The target is a putative restriction endonuclease domain-containing protein from Chloroflexota, possibly a single domain of it. The site runs along the exposed strand from I153 to L157, taking in the loop at R152 on one side, K160 through D167 on the other, and the nearby helical residue R126.

Target sequence: MTLEKLIDVETFEQIAAQPENRDRRLELIDGEIVEKAMPTEQHGLYGGNLYVALAAFAHPRKLGRVTIETRYRSPDDPHNALIPDISFSSAKRPLVAQGSVSGFPDLVVEVQSPDDSLKALREKIRYYLKNGTHMGLLILSDKRLIEVYTPRIELILTEKDTLTGGDVLPGFEIPVAAVFADPLADTAE

Starting minibinder: DELQAGLREAERMARHMSSDDSILHIRILLEDDDEGIEVVATMEDGEVKFYDEDGEELEIEAR

A model of the two together, with the target as the first chain:
């Protein structure tokens, strides 16, 4: 008989709340505690470009909250607590001041960092979609592509395309090239 | 049906996401089929057209 015990979300939240862990980006993945790698400047720039566009659209219109680095869990799955790079949750949800948020956001974004497993990122997005998320975005920094996931479709956008918010954020759009923009690229003369 | 719903969603997304002569590779997901159906979307004369893996056009039913 094996005595392997999966860590549940209740125990995980106690561990994550300890003072020595307050600066660590911890996730619970299938009962195991995993630490997210620190983002690079490029990750921050591309994620930031998209964050600004989402927030500038959603917040004045009172559609919901666009947040970063927020931990979420399913009310029904005690072995997963995950941190998307960017999240959008509809205005129907209350602001949570302590602990992880119960219920995944309506939109999640994952930005590729060096050494990320793309397979793992895609599995994470598909997990969100199976657990209440309506749209997932994977920003592929190296190839400058955006993979768009919904419960019904998966598609790939290039820099000549425009990303839209679909049914989650009707009317939102941003050129894919703008997500990958470096505002200082034209100052190197 | 699920294919038709997926094609309609893909058409809405392609109209706003695709540019000029873009070709979009789309996977339409079906319940109980993790692999889904791969289609290609093109912009032809201002309309989105879908083709399956064999190059056969897929039509969206009027509804």
């Amino acid at each position: 008989m094996t005595l392997e015990k999966l860590i549940d979300v209740e125990t995980f939240e106690q561990i994550a709340a300890q003072p020595e862990n307050r600066d660590r980006r911890l996730e619970l993945i299938d009962g195991e505690i995993v630490e997210k790698a620190m983002p690079t400047e490029q990750h921050g720039l591309y994620g930031g470009n998209l964050y600004v566009a989402l927030a500038a659209f959603a917040h004045p219109r009172k559609l919901g909250r666009v947040t970063i680095e927020t931990r979420y869990r399913s009310p029904d799955d005690p072995h997963n607590a995950l941190i998307p790079d960017i999240s959008f949750s509809s205005a129907k949800r209350p602001l949570v001041a302590q602990g992880s948020v119960s219920g995944f956001p309506d939109l999640v974004v994952e930005v590729q960092s060096p050494d990320d497993s793309l397979k793992a990122l895609r599995e994470k997005i598909r997990y969100y979609l199976k657990n209440g998320t309506h749209m997932g975005l994977l920003i592929l920094s190296d190839k400058r592509l955006i993979e768009v996931y919904t419960p019904r479709i998966e598609l790939i956008l290039t820099e000549k395309d425009t990303l839209t918010g679909g049914d989650v954020l009707p009317g939102f759009e941003i050129p894919v090239a703008a997500v990958f923009a470096d505002p200082l690229a034209d100052t190197a003369e | 049906d699920e294919l038709q719903a997926g094609l309609r969603e893909a058409e809405r997304m392609a109209r706003h996401m695709s540019s000029d002569d873009s070709i979009l590779h789309i996977r339409i997901l079906l319940e109980d089929d993790d692999e889904g159906i791969e289609v290609v979307a093109t912009m032809e004369d201002g309309e989105v057209k879908f083709y399956d893996e064999d190059g056969e056009e897929l039509e969206i039913e009027a509804r």

The binder has 63 residues, so all higher numbers belong to the target. Its first strand pairs with the target's, while its helix lays A10 and M13 on I153 and M17 against L155, L157, T162 and T164. All structures and binding effects here are computed, with no experimental measurement behind them.

The first variant makes the substitutions A to D at position 5, A to L at 10, R to L at 12 and R to Q at 27, and is predicted to impair binding severely. No reliable complex emerges. Glutamine cannot keep R27's salt bridge to E154, and leucine may crowd I153 where alanine fits.

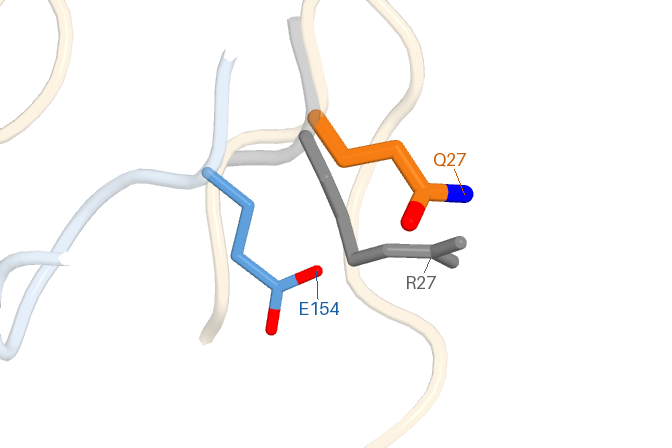
R to Q at position 27 beside target E154, with the old side chain gray, the new one orange and target residues blue. Each close-up shows one of several predicted models, with close polar atoms joined by dashes; the text follows the consensus of the predictions, so the two can differ.

Changing A to E at position 5, E to M at 9, A to G at 10 and L to N at 29 is expected to reduce affinity. E5 gains a salt bridge to R152, and N29 hydrogen bonds to P151 and E154. However, M9 gives up the glutamate's bonds to T150 and R152, and G10 hardly reaches I153, losses that may outweigh the gains.

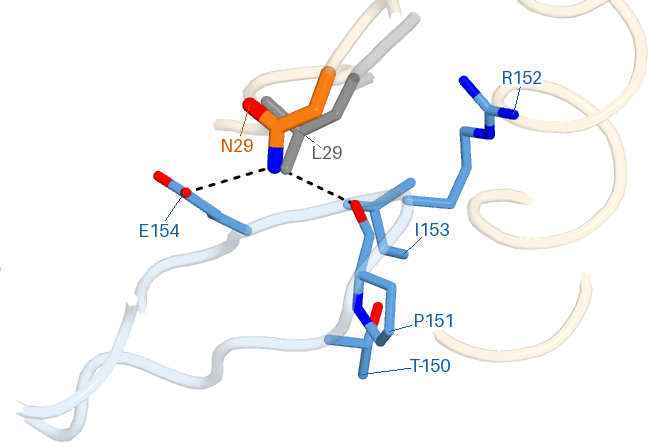
L to N at position 29, with target T150 through E154.

S to R at positions 18 and 22, R to Y at 27 and I to E at 28 are together predicted to be very damaging. The binder finds no dependable placement. The salt bridge from R27 to E154 is forfeited, and charging the strand at 28 may disturb the binder's fold.

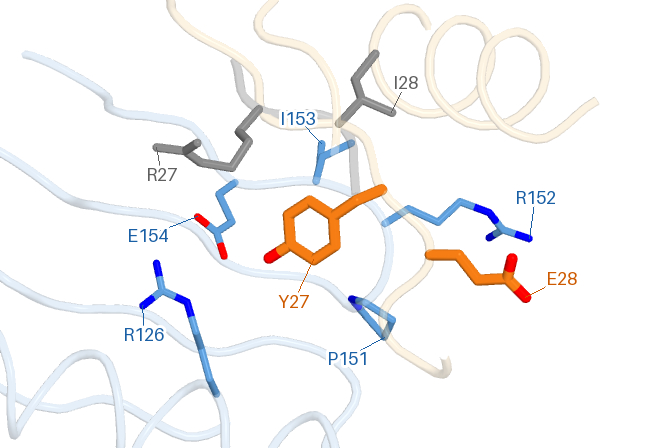
R to Y at 27 and I to E at 28, overlaid on the earlier pose near target R126 and P151 through E154.

With S to V at position 22, L to F at 24, I to E at 26 and L to F at 29, binding is predicted to suffer greatly. The pose is uncertain. I26 normally rests on I153 and L155, a greasy surface that offers glutamate no charge partner.

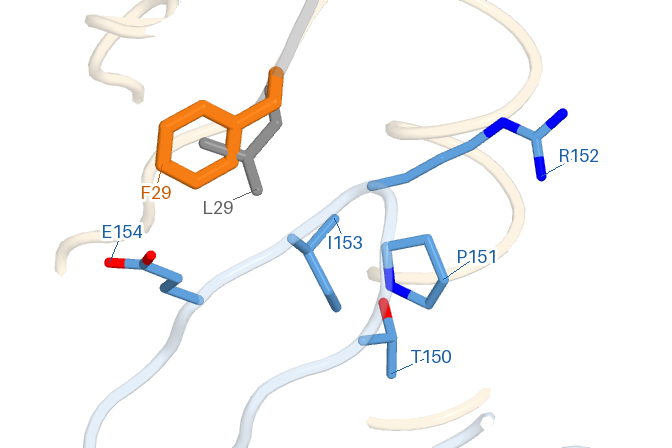
L to F at position 29 alongside target T150 through E154.

The next variant combines A to D at position 5, G to N at 6, E to Y at 9 and R to K at 27, and is predicted to improve binding. N6 hydrogen bonds to R152 and lies against it, where glycine scarcely made contact, and the backbone of D5 also bonds to R152. Y9 trades the glutamate's polar bonds for ring packing across T150, R152 and I153. K27 keeps the backbone pairing with E154, though it loses the salt bridge and sits near the positive R126. Better coverage of R152 plausibly explains the gain, and this becomes the current lead.

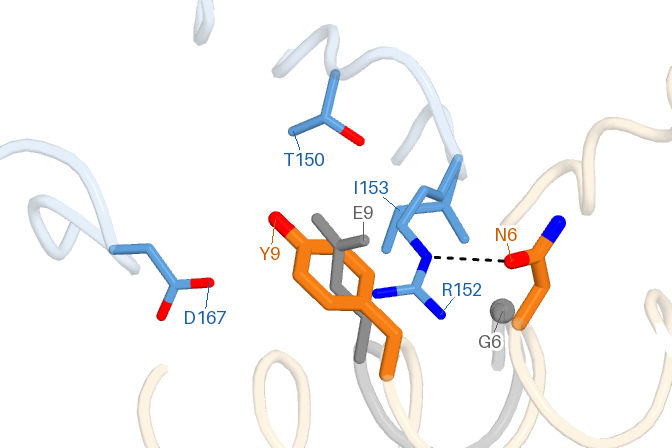
E to Y at 9 and G to N at 6, with target T150, R152, I153 and D167.

R to L at position 15, S to A at 18, H to Y at 25 and E to L at 61 are expected to enhance affinity. The contacts do not explain why: 15 and 61 make no lasting contact, 18 only grazes D161, and Y25 keeps histidine's backbone bond to I156. All four substitutions carry forward into the current lead, in which binder S19, D21 and S22 bond to K160 and D161.

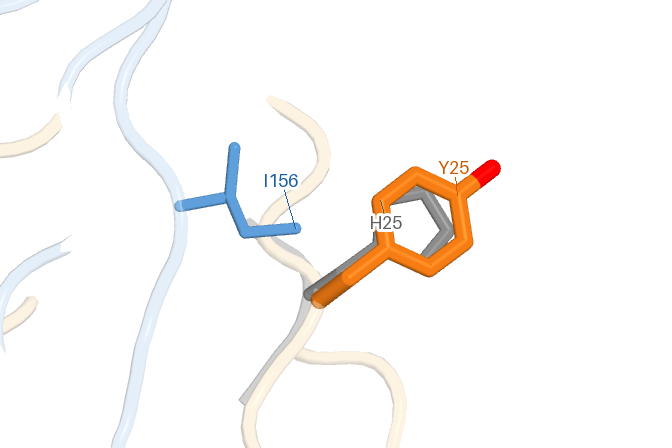
H to Y at position 25 next to target I156.

Substituting D to M at position 5, N to S at 6, S to N at 19 and L to R at 29 is predicted to impair binding. M5 leans on R152, but the shorter S6 loses asparagine's hydrogen bond to it, and N19 bonds to K160 instead of D161. R29 forms a salt bridge with E154, at the price of leaving I153 and approaching the like-charged R126.

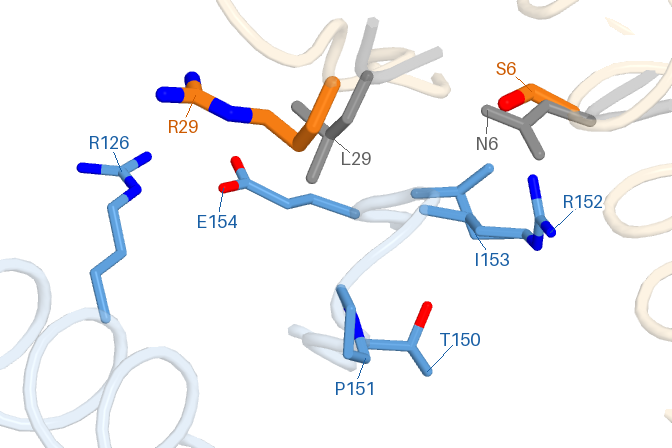
L to R at 29 and N to S at 6, with target R126 and T150 through E154.

A to L at position 10, M to S at 17, S to Q at 19 and S to K at 22 are expected to reduce affinity sharply. No convincing pose remains. Serine is probably too small to fill M17's place among L155, L157, T162 and T164, and both serines that bond to D161 are replaced.

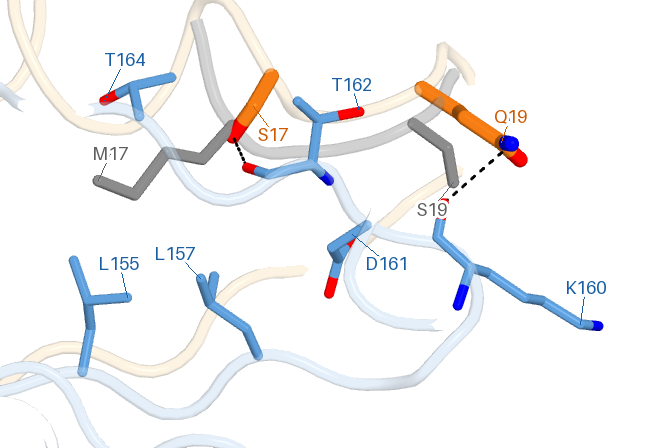
M to S at 17 and S to Q at 19, with target L155, L157, K160 through T162, and T164.

The combination of D to E at position 21, L to R at 24, I to M at 26 and L to D at 29 is predicted to be highly damaging. Without a trustworthy complex the cause is open, but aspartate would put negative charge beside E154, where leucine offers a nonpolar surface.

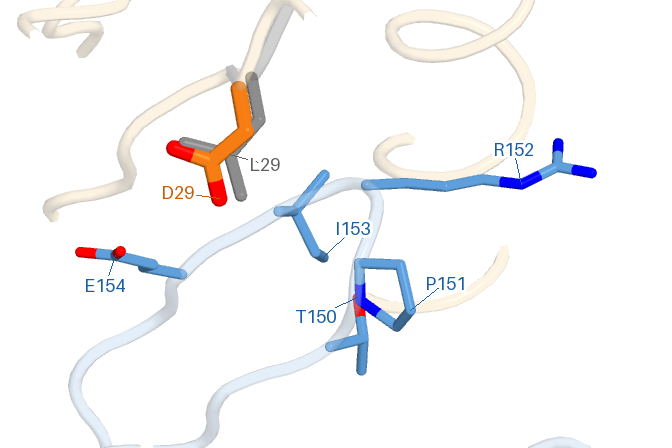
L to D at position 29 near target T150 through E154.

A variant with Y to E at position 9, M to Y at 13, L to M at 24 and L to T at 30 is predicted to weaken binding. E9 recovers its bonds to T150 and R152, but leaves I153 and comes close to the acidic D167. Y13 and M24 both reach L155, while M17 loses it and D21 loses its salt bridge to K160. The new packing may simply displace the old.

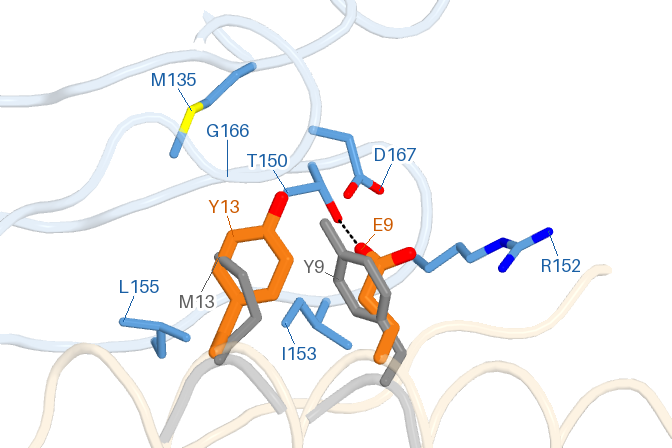
M to Y at 13 and Y to E at 9, with target residues including T150, R152, I153, L155 and D167.

M to F at position 13, H to L at 16, K to E at 27 and I to V at 28 are expected to lower affinity greatly. The complex cannot be placed reliably. E27 could be repelled by E154, which lysine lies against, and a rigid ring may fit I153 less well than M13 does.

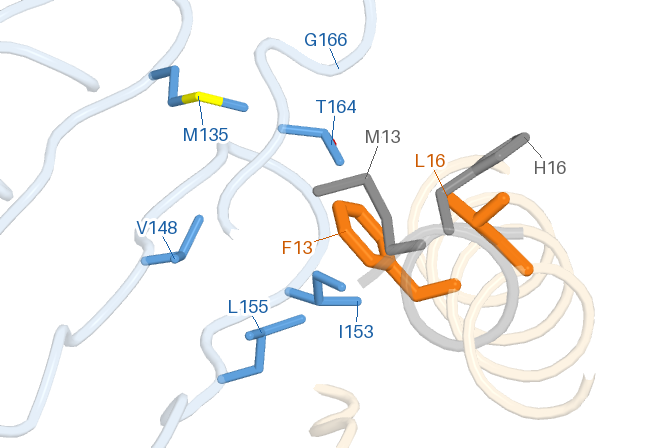
M to F at 13 and H to L at 16, superimposed on the earlier pose near target M135, V148, I153, L155, T164 and G166.

Taking A to V at position 10, S to T at 22, L to V at 24 and K to E at 27 is predicted to impair binding badly. Again there is no credible pose. The charge reversal beside E154 recurs, now with a branched residue that helices tolerate poorly at the I153 contact.

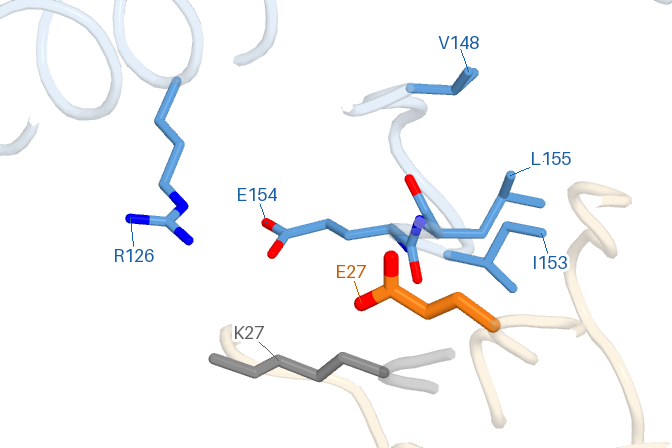
K to E at 27, overlaid on the earlier pose with target R126, V148 and I153 through L155.

Y to F at position 9, Y to V at 25, K to G at 27 and L to E at 29 are predicted to be strongly damaging. F9 still covers R152 and I153, so the trouble more likely lies in the strand. V25 loses the backbone bond to I156, G27 has no side chain to rest on E154, and E29 leaves I153 while bringing its charge near E154.

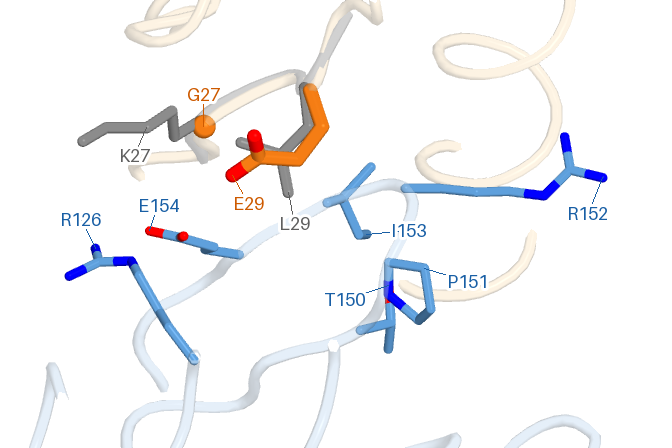
L to E at 29 and K to G at 27, with target R126 and T150 through E154.

For Y to W at position 9, S to W at 22, K to N at 27 and L to R at 29, a large drop in affinity is expected. W9 adds a hydrogen bond to D167 and R29 a salt bridge to E154. Yet N27 no longer packs against E154, W22 loses serine's bond to D161, and D21's salt bridge to K160 disappears, suggesting a looser hold at the loop.

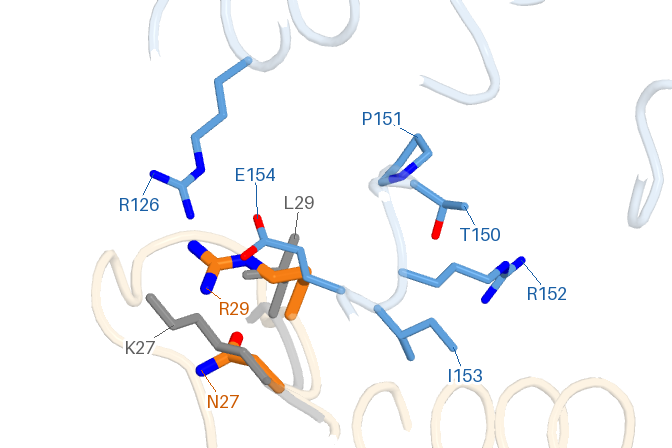
L to R at 29 and K to N at 27, with target R126 and T150 through E154.

H to A at position 16, L to M at 24, L to I at 29 and Y to F at 51 are predicted to be tolerated, with essentially no change. I29 reproduces leucine's contacts with R152, I153 and E154, M24 reaches L155, and 16 and 51 remain peripheral. S19 engages K160 and D161 more as D21 and S22 give ground. The current lead stays.

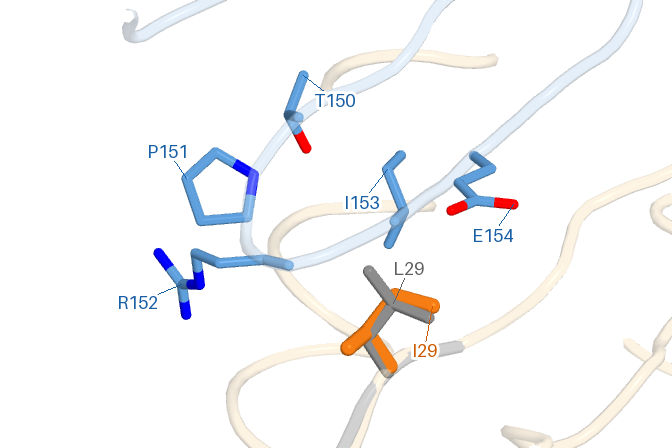
L to I at position 29 against target T150 through E154.

Y to H at position 9, D to H at 21, Y to F at 25 and L to M at 29 are expected to reduce affinity. H9, F25 and M29 largely preserve the old contacts, but H21 drops aspartate's hydrogen bond and salt bridge to K160. S22 also lets go of D161, and I26 of I153, so several small losses may add up.

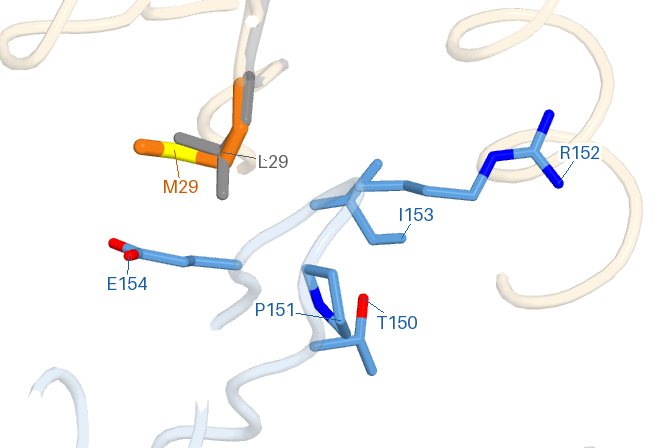
L to M at position 29, with target T150 through E154.

D to N at position 5, A to V at 10, H to M at 16 and L to E at 29 are predicted to impair binding heavily. E29 again gives up I153 and sits near E154's like charge. V10 still touches I153, but N6, M13 and M17 lose packing on R152, I153 and L155 respectively, as though the larger side chain were propping the helix away.

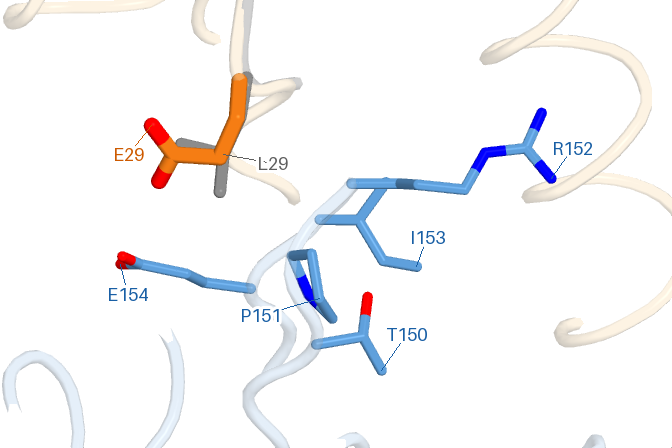
L to E at position 29 beside target T150 through E154.

The best design overall is the sixth variant, which includes the fifth's substitutions. It is predicted to bind far better than the start, with a confidently modelled interface.

Final sequence: DELQDNLRYAERMALHMASDDSILYIKILLEDDDEGIEVVATMEDGEVKFYDEDGEELEILAR

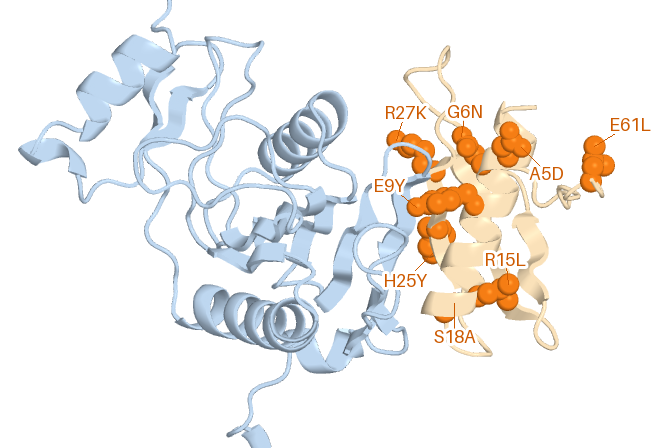
The final complex, with the target pale blue, the binder pale orange and side chains that differ from the start as orange spheres.

Since every variant changes several residues, the preferences at individual positions are inferences. The predictions favor a binder strand paired through positions 25, 27 and 29 with target I156, E154 and R152. They favor lysine or the original arginine at 27, leucine or isoleucine at 29, and nonpolar I26 over I153 and L155. On the helix, they favor asparagine at 6 and tyrosine at 9 around R152, a small alanine at 10 and methionine at 13 against I153, and methionine at 17 spanning L155 to T164. Short polar residues at 19, 21 and 22 suit K160 and D161. They disfavor acids at 27 or 29 beside E154, extra bulk at 10, and new salt bridges gained at the expense of existing packing.